# Substitutions in a minibinder against a betaproteobacterial PIN domain protein

The target is a PIN domain protein from Betaproteobacteria, possibly one domain of a longer chain.

Target sequence: MAEVPDTTEALVLDTNIALDLFVFEDPATESLRAALAGGQWIATTAMREELVRVLAYPQIARRLTAQTRPAQAVLDAFDRCTRLVAEAPKAAYTCKDPDDQKFIDLAAAHRATLVSKDDAVLCMAKRLARVGVHVCREWSPSHVD

Starting 89-residue minibinder: GKKRRRRRFEELLKKAKTPEDYRLAVEEAIANDDIDMLEEIFENYMEKFGLSYEEAEEKMDELLLEAFRRSRNFRRLFRRWSRRQQRRR

In silico complex, binder last:
Amino acid sequence: MAEVPDTTEALVLDTNIALDLFVFEDPATESLRAALAGGQWIATTAMREELVRVLAYPQIARRLTAQTRPAQAVLDAFDRCTRLVAEAPKAAYTCKDPDDQKFIDLAAAHRATLVSKDDAVLCMAKRLARVGVHVCREWSPSHVD
Amino acid sequence: GKKRRRRRFEELLKKAKTPEDYRLAVEEAIANDDIDMLEEIFENYMEKFGLSYEEAEEKMDELLLEAFRRSRNFRRLFRRWSRRQQRRR
């Protein structure tokens, strides 16, 4: 049997990771898919609104059209896989990219793992660890150290 | 520094022949948060490969989406480019 997923670990995923899951189907997200069934992925309404806007970007909309996949199907998958939670207060540390701040705030409030490939987030890993946030580029259910 | 980065960009674009060359040019535009560099890449791509506007737009989409997937600090530039392209239609 594969390892039992850690269903108590809260995960916060930035918008690019959500696109990797549902638009690009990036193999690097295969481990995340196991965690999604356990309700580990938390999100806010503001994060959903960002996904709506990003799915309307012409470049992404054209890709969805080429895949014969309406944006609504991506939003439906997002809604099935996330647990909506309240907006979090501003965390102690500020991201250089203001669009990323909401993900950091939520992760801090929940002591969550924040999955992001954005250098503006990744560079904050030591600071965010001080407030209980584990930052990683790729997530795996097998935790080493 | 802006003038030195502009010269680097111009050298990259002058010598661009392969998809990797254009990826590097896009990364330079992102590093400078410079929408005019994106326009120059677009025009260069169209001219060098004899592409229609629509074909060049598709190629540019591929380059920009790959940069977006890598999560570079360029979301503002990406949105500005998207809006500029929408207005041209």

The largely helical site on the target combines acidic residues (including D14, D20, D26, E50 and D100), nonpolar and aromatic ones (L19, F24, Y57 and I60), and a stretch bearing Q59, R62 and R63. The binder meets it mainly through helices 4 and 5. All structures and effects described here are computational predictions, with no binding measured. Each mutant is built on, and compared with, the best design so far.

## R69E and R70K

In helix 4, binder R69 forms salt bridges with target D20 and D26 and rests against F24, while R70 grazes target K117. The mutant is predicted to bind more weakly and cannot be placed reliably. Glutamate facing aspartates probably causes repulsion, though neither substitution is tested alone.

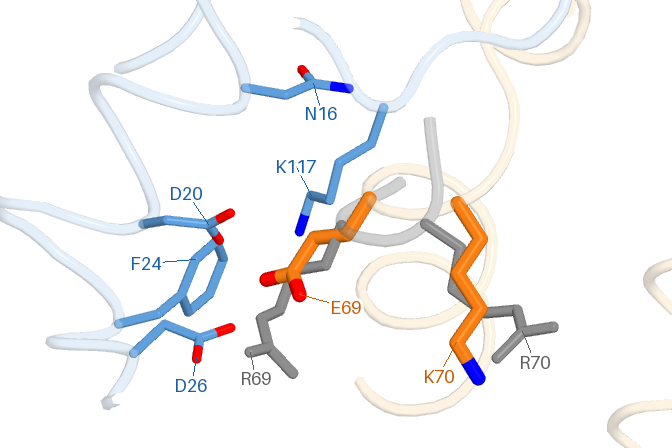
R69E and R70K overlaid on the earlier pose near target D20, F24, D26 and K117, with old side chains gray, new ones orange and target residues blue. Here and below, any dashes link polar atoms that lie close in one sampled model; a bond that most other predictions lack is treated as absent in the text.

## N73Y and S82R

Both sites lie in helix 5: N73 brushes target D97 and D118, and S82 touches target P58 and hydrogen-bonds to Q59. The calculation disfavors the pair, leaving the binding mode uncertain. Either larger side chain might crowd the interface.

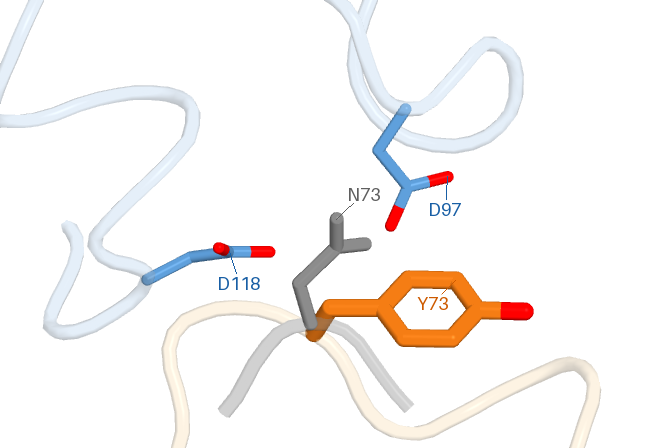
N73Y overlaid on the earlier pose, with target D97 and D118.

## R69E and R70P

Glutamate again replaces the arginine bridging target D20 and D26, while proline replaces R70, near target K117. Affinity is expected to fall, and no dependable pose emerges. Besides the charge reversal, proline may distort helix 4.

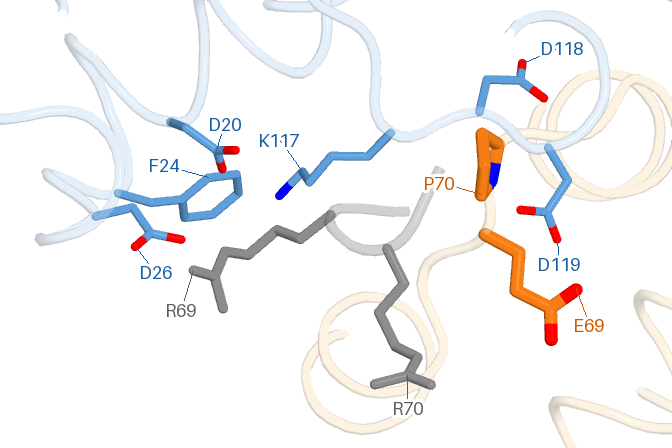
R69E and R70P overlaid on the earlier pose, with target D20, F24, D26 and K117.

## R79Y and S82H

Binder R79 lies against target Y57, one helical turn from the contacts of S82 with target P58 and Q59. These substitutions are predicted to be deleterious. The pose is unresolved, but rigid rings may fit poorly where a flexible chain and a small hydroxyl sat.

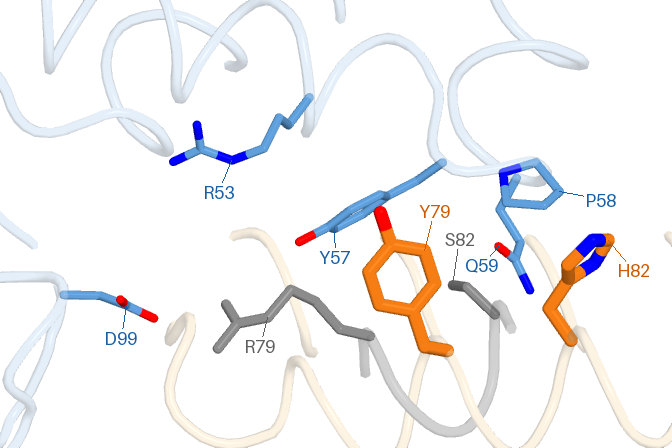
R79Y and S82H, with target Y57, P58 and Q59.

## L64A and S71D

These helix 4 residues are peripheral, L64 just reaching target Q59 and S71 skimming target N16 and D118. The mutant is predicted to weaken binding and has no trustworthy placement. Alanine could loosen the binder's own packing, or aspartate could repel target D118.

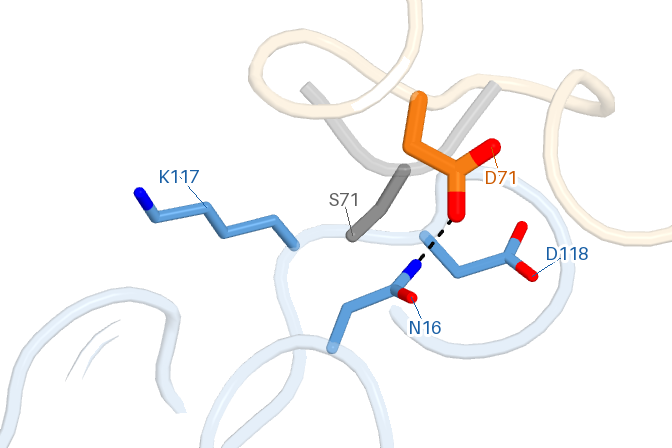
S71D, with target N16, K117 and D118.

## L65M and R69M

Binder L65 nestles against target F24, Q59 and I60, a turn from the salt bridges of R69. The double methionine mutant is disfavored by the calculation, which finds no convincing arrangement. Methionine keeps a nonpolar chain but cannot pair with aspartates, a plausible cost at position 69.

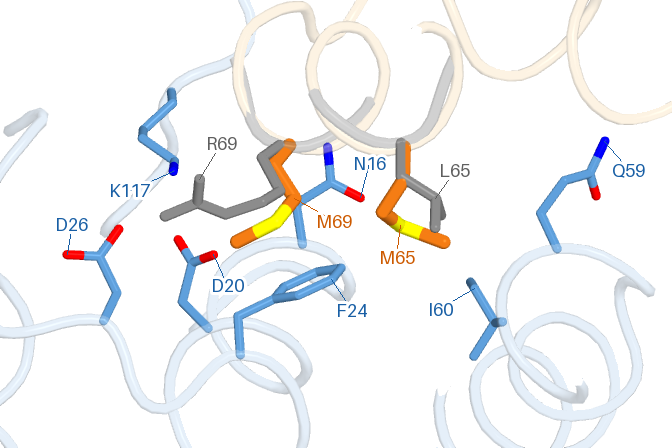
L65M and R69M overlaid on the earlier pose, with target D20, F24, D26, Q59 and I60.

## R72G and R89K

R72, in the loop between helices 4 and 5, makes slight contact with target D118; the terminal R89 sits near the like-charged target R62. The mutant is predicted to bind more tightly and becomes the best design so far.

G72 lightly touches target N16 and D118, and K89 remains near target R62. Binder F68 gains contact with target F24, and R70 a backbone hydrogen bond with target R137, while the L65 contact with target I60 and the R69 bridge to target D20 disappear. Glycine may ease the turn between helices, although its contribution is not isolated.

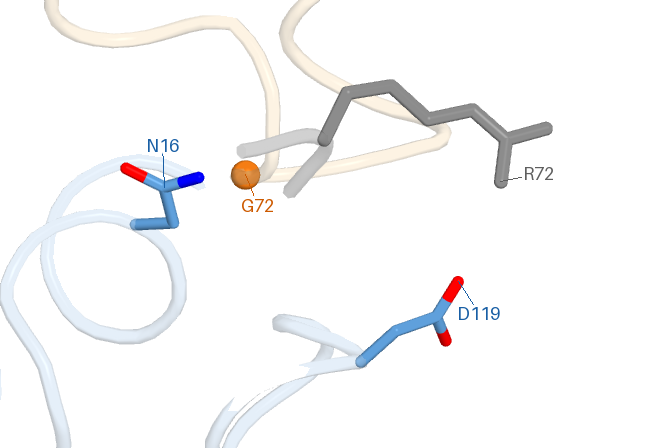
R72G, with target N16 and D119.

## D61T and L65M

In helix 4, D61 touches target Q59 and pairs with R62, while L65 now contacts target F24, Q59 and R63. This combination is expected to reduce affinity sharply, and the complex is poorly defined. Threonine removes a complementary charge and suits helices poorly; methionine may also fit less well than leucine.

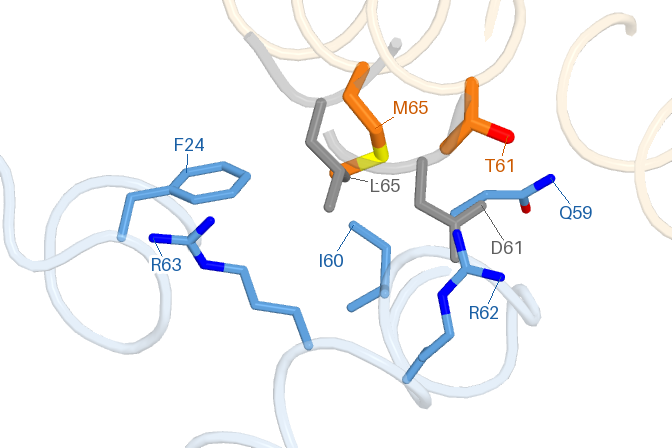
D61T and L65M, with target F24, Q59, R62 and R63.

## F78Y

F78, in helix 5, sits against target Y57, Q59 and I60. Tyrosine is predicted to be deleterious and yields no credible pose. Its added hydroxyl perhaps lacks room or a hydrogen-bonding partner.

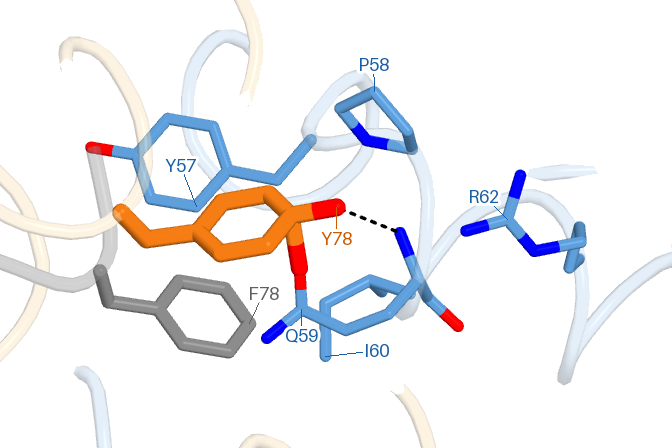
F78Y, with target Y57, Q59 and I60.

## F78M and S82Q

The same phenylalanine changes together with S82, which contacts target P58 and Q59. The calculation strongly favors this mutant, and both substitutions are carried forward.

The pose shifts. M78 meets target Y57 and Q59, and Q82 lies against Y57 while keeping the hydrogen bond to Q59. Binder E58 now touches target R62, binder E62 pairs with target R63, and R69 regains target D20 but loses a backbone hydrogen bond to K117. Binder F68 leaves target L19 and F24. Flexible, uncharged side chains may let the helices settle into better charge pairing, but the credit belongs to the pair.

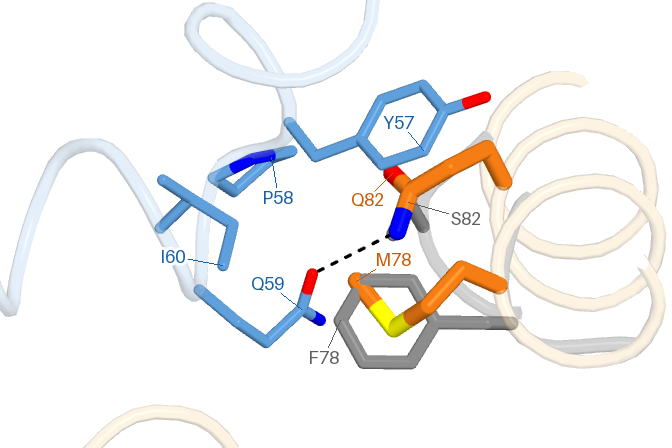
F78M and S82Q, with target Y57, P58 and Q59.

## R69F

Binder R69 bridges target D20 and D26 and touches F24, despite the nearby positive charge of K117. The mutant is predicted to bind much more weakly.

F69 contacts target F24 and D26 and makes a backbone hydrogen bond with K117, but the salt bridges are gone. Binder E57 and E58 also lose target R62, although D61 gains contacts. As with glutamate and methionine here, the missing positive charge is the likely cause.

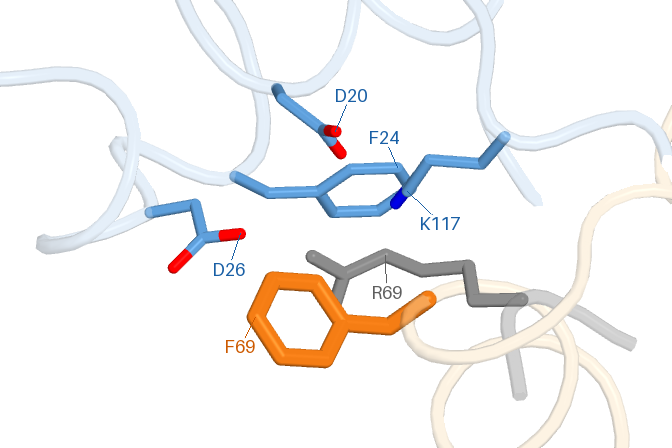
R69F, with target D20, F24, D26 and K117.

## D61E and F74M

Binder D61 contacts target Q59 and pairs with R62; F74, in helix 5, lies against target N16, L19 and F24. Together the substitutions are predicted to weaken binding substantially.

E61 keeps the salt bridge but loses Q59, and M74 keeps L19 and F24 but loses N16. Binder G72 and R75 gain contacts, yet G72 loses its main-chain hydrogen bond with target D119, and binder E57 and E58 stop packing against target R62. A longer acid or the loss of the ring may disturb the fit.

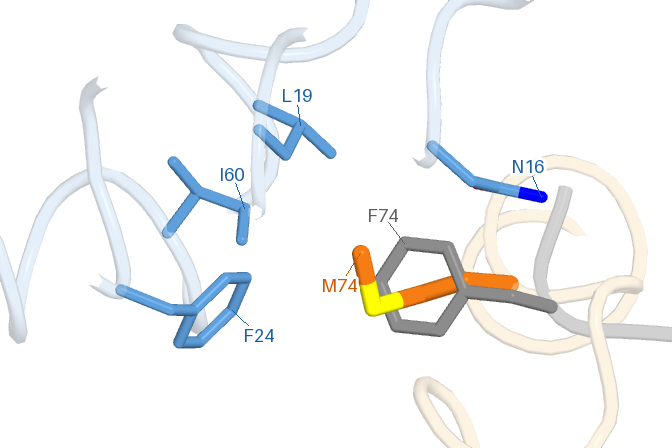
F74M, with target N16, L19 and F24.

## R75K

R75, in helix 5, pairs with target E50, D100 and D118, touches T15, N16 and F103, and lies near the like-charged K102. Lysine is predicted to be beneficial and is retained.

K75 forms salt bridges with target D14, E50 and D100, without the close approach to K102. Its compact ammonium group probably suits this acidic cluster better than a broad guanidinium, despite the lost packing.

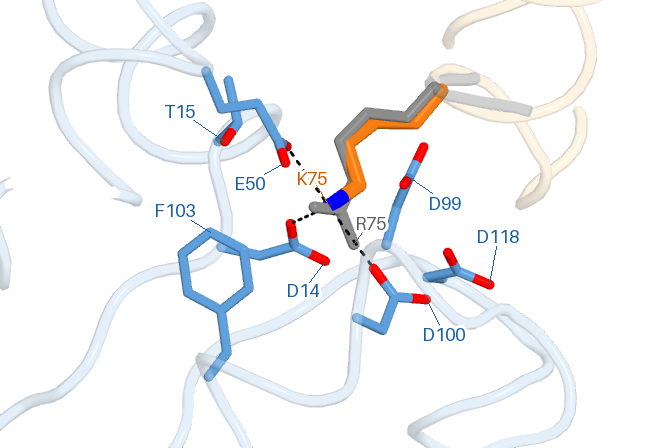
R75K, with target D14, E50, D100 and D118.

## S71T

At the end of helix 4, S71 only grazes target D119. The calculation strongly disfavors threonine.

T71 brushes target K117 and D118 instead. New hydrogen bonds form elsewhere, but binder E57 and E62 lose their salt bridges to target R62 and R63. Branching beside the loop may alter how the helix sits.

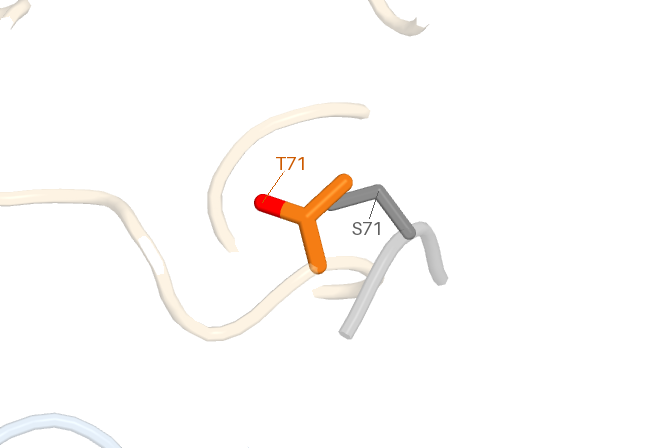
S71T, with no target residue close enough to draw.

## I35V and R87A

Neither I35 in helix 3 nor R87 in helix 5 contacts the target consistently. The mutant is expected to reduce affinity. The new residues also stay clear of the target, and binder E58 loses its contact with target R62. The contacts offer little explanation.

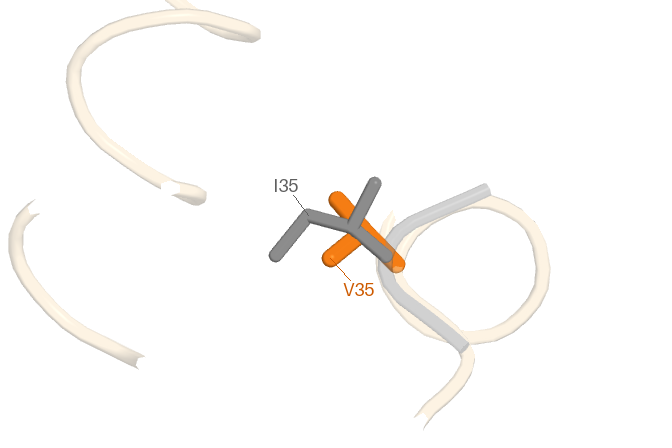
I35V, with no target residue close enough to draw.

## R80Q

R80 in helix 5 likewise has no persistent target partner. Much weaker binding is predicted for glutamine.

Q80 makes no lasting contact either, but binder G72, K75 and R79 lose bonds to target D119, D14 and D97, respectively. The effect appears indirect, perhaps through helix positioning or reduced positive charge near an acidic surface.

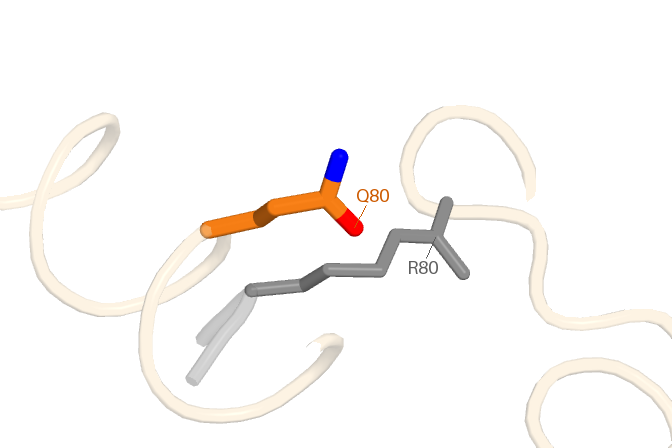
R80Q, with no target residue close enough to draw.

## E58Q

Binder E58, in helix 4, rests against target R62. The mutant is predicted to bind more weakly. Q58 scarcely reaches the arginine, suggesting that the negative charge helps hold this contact even without a salt bridge.

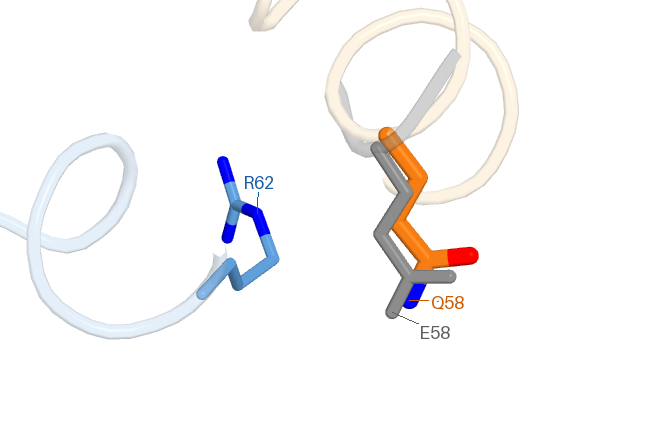
E58Q, with target R62.

## The resulting design and the preferences of the site

The best design overall carries R72G, R75K, F78M, S82Q and R89K. It is predicted to bind far more tightly than the starting design, with a confidently modelled interface.

Final sequence: GKKRRRRRFEELLKKAKTPEDYRLAVEEAIANDDIDMLEEIFENYMEKFGLSYEEAEEKMDELLLEAFRRSGNFKRLMRRWQRRQQRRK

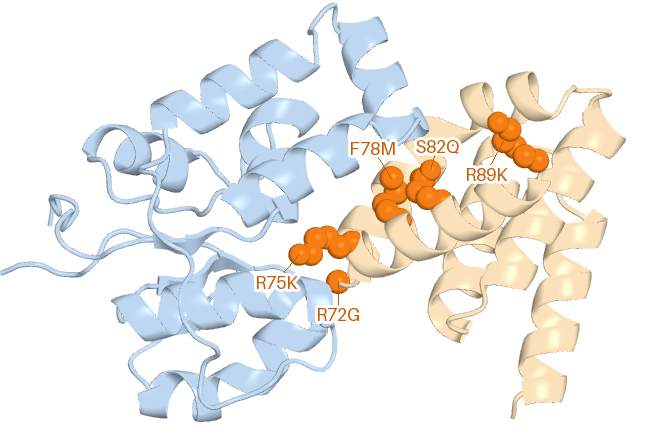
The final complex, with the target pale blue, the binder pale orange and side chains that differ from the start as orange spheres.

The predictions favor matching charges across the site. Binder E57, E58, D61 and E62 present acids to target R62 and R63. Binder R69 answers target D20 and D26, K75 meets target D14, E50 and D100, and R79 pairs with target D97 and D99. At position 75, lysine is preferred to arginine.

Between these charged groups, nonpolar L65 covers target F24 and I60, and F74 meets target L19. Flexible M78 and polar Q82, favored as a pair, lie against target Y57, with Q82 hydrogen-bonding to Q59. Loop residue G72, introduced alongside K89, bonds through its backbone to target D119.

The calculations argue against removing the charge at binder positions 58, 69 or 80, and against tyrosine at 78 or threonine at 71. Changes at 61, 65 and 74, and arginine or histidine at 82, are disfavored too, though only in combinations. Even residues with little or no target contact warrant care, since changing them can disturb predicted salt bridges elsewhere.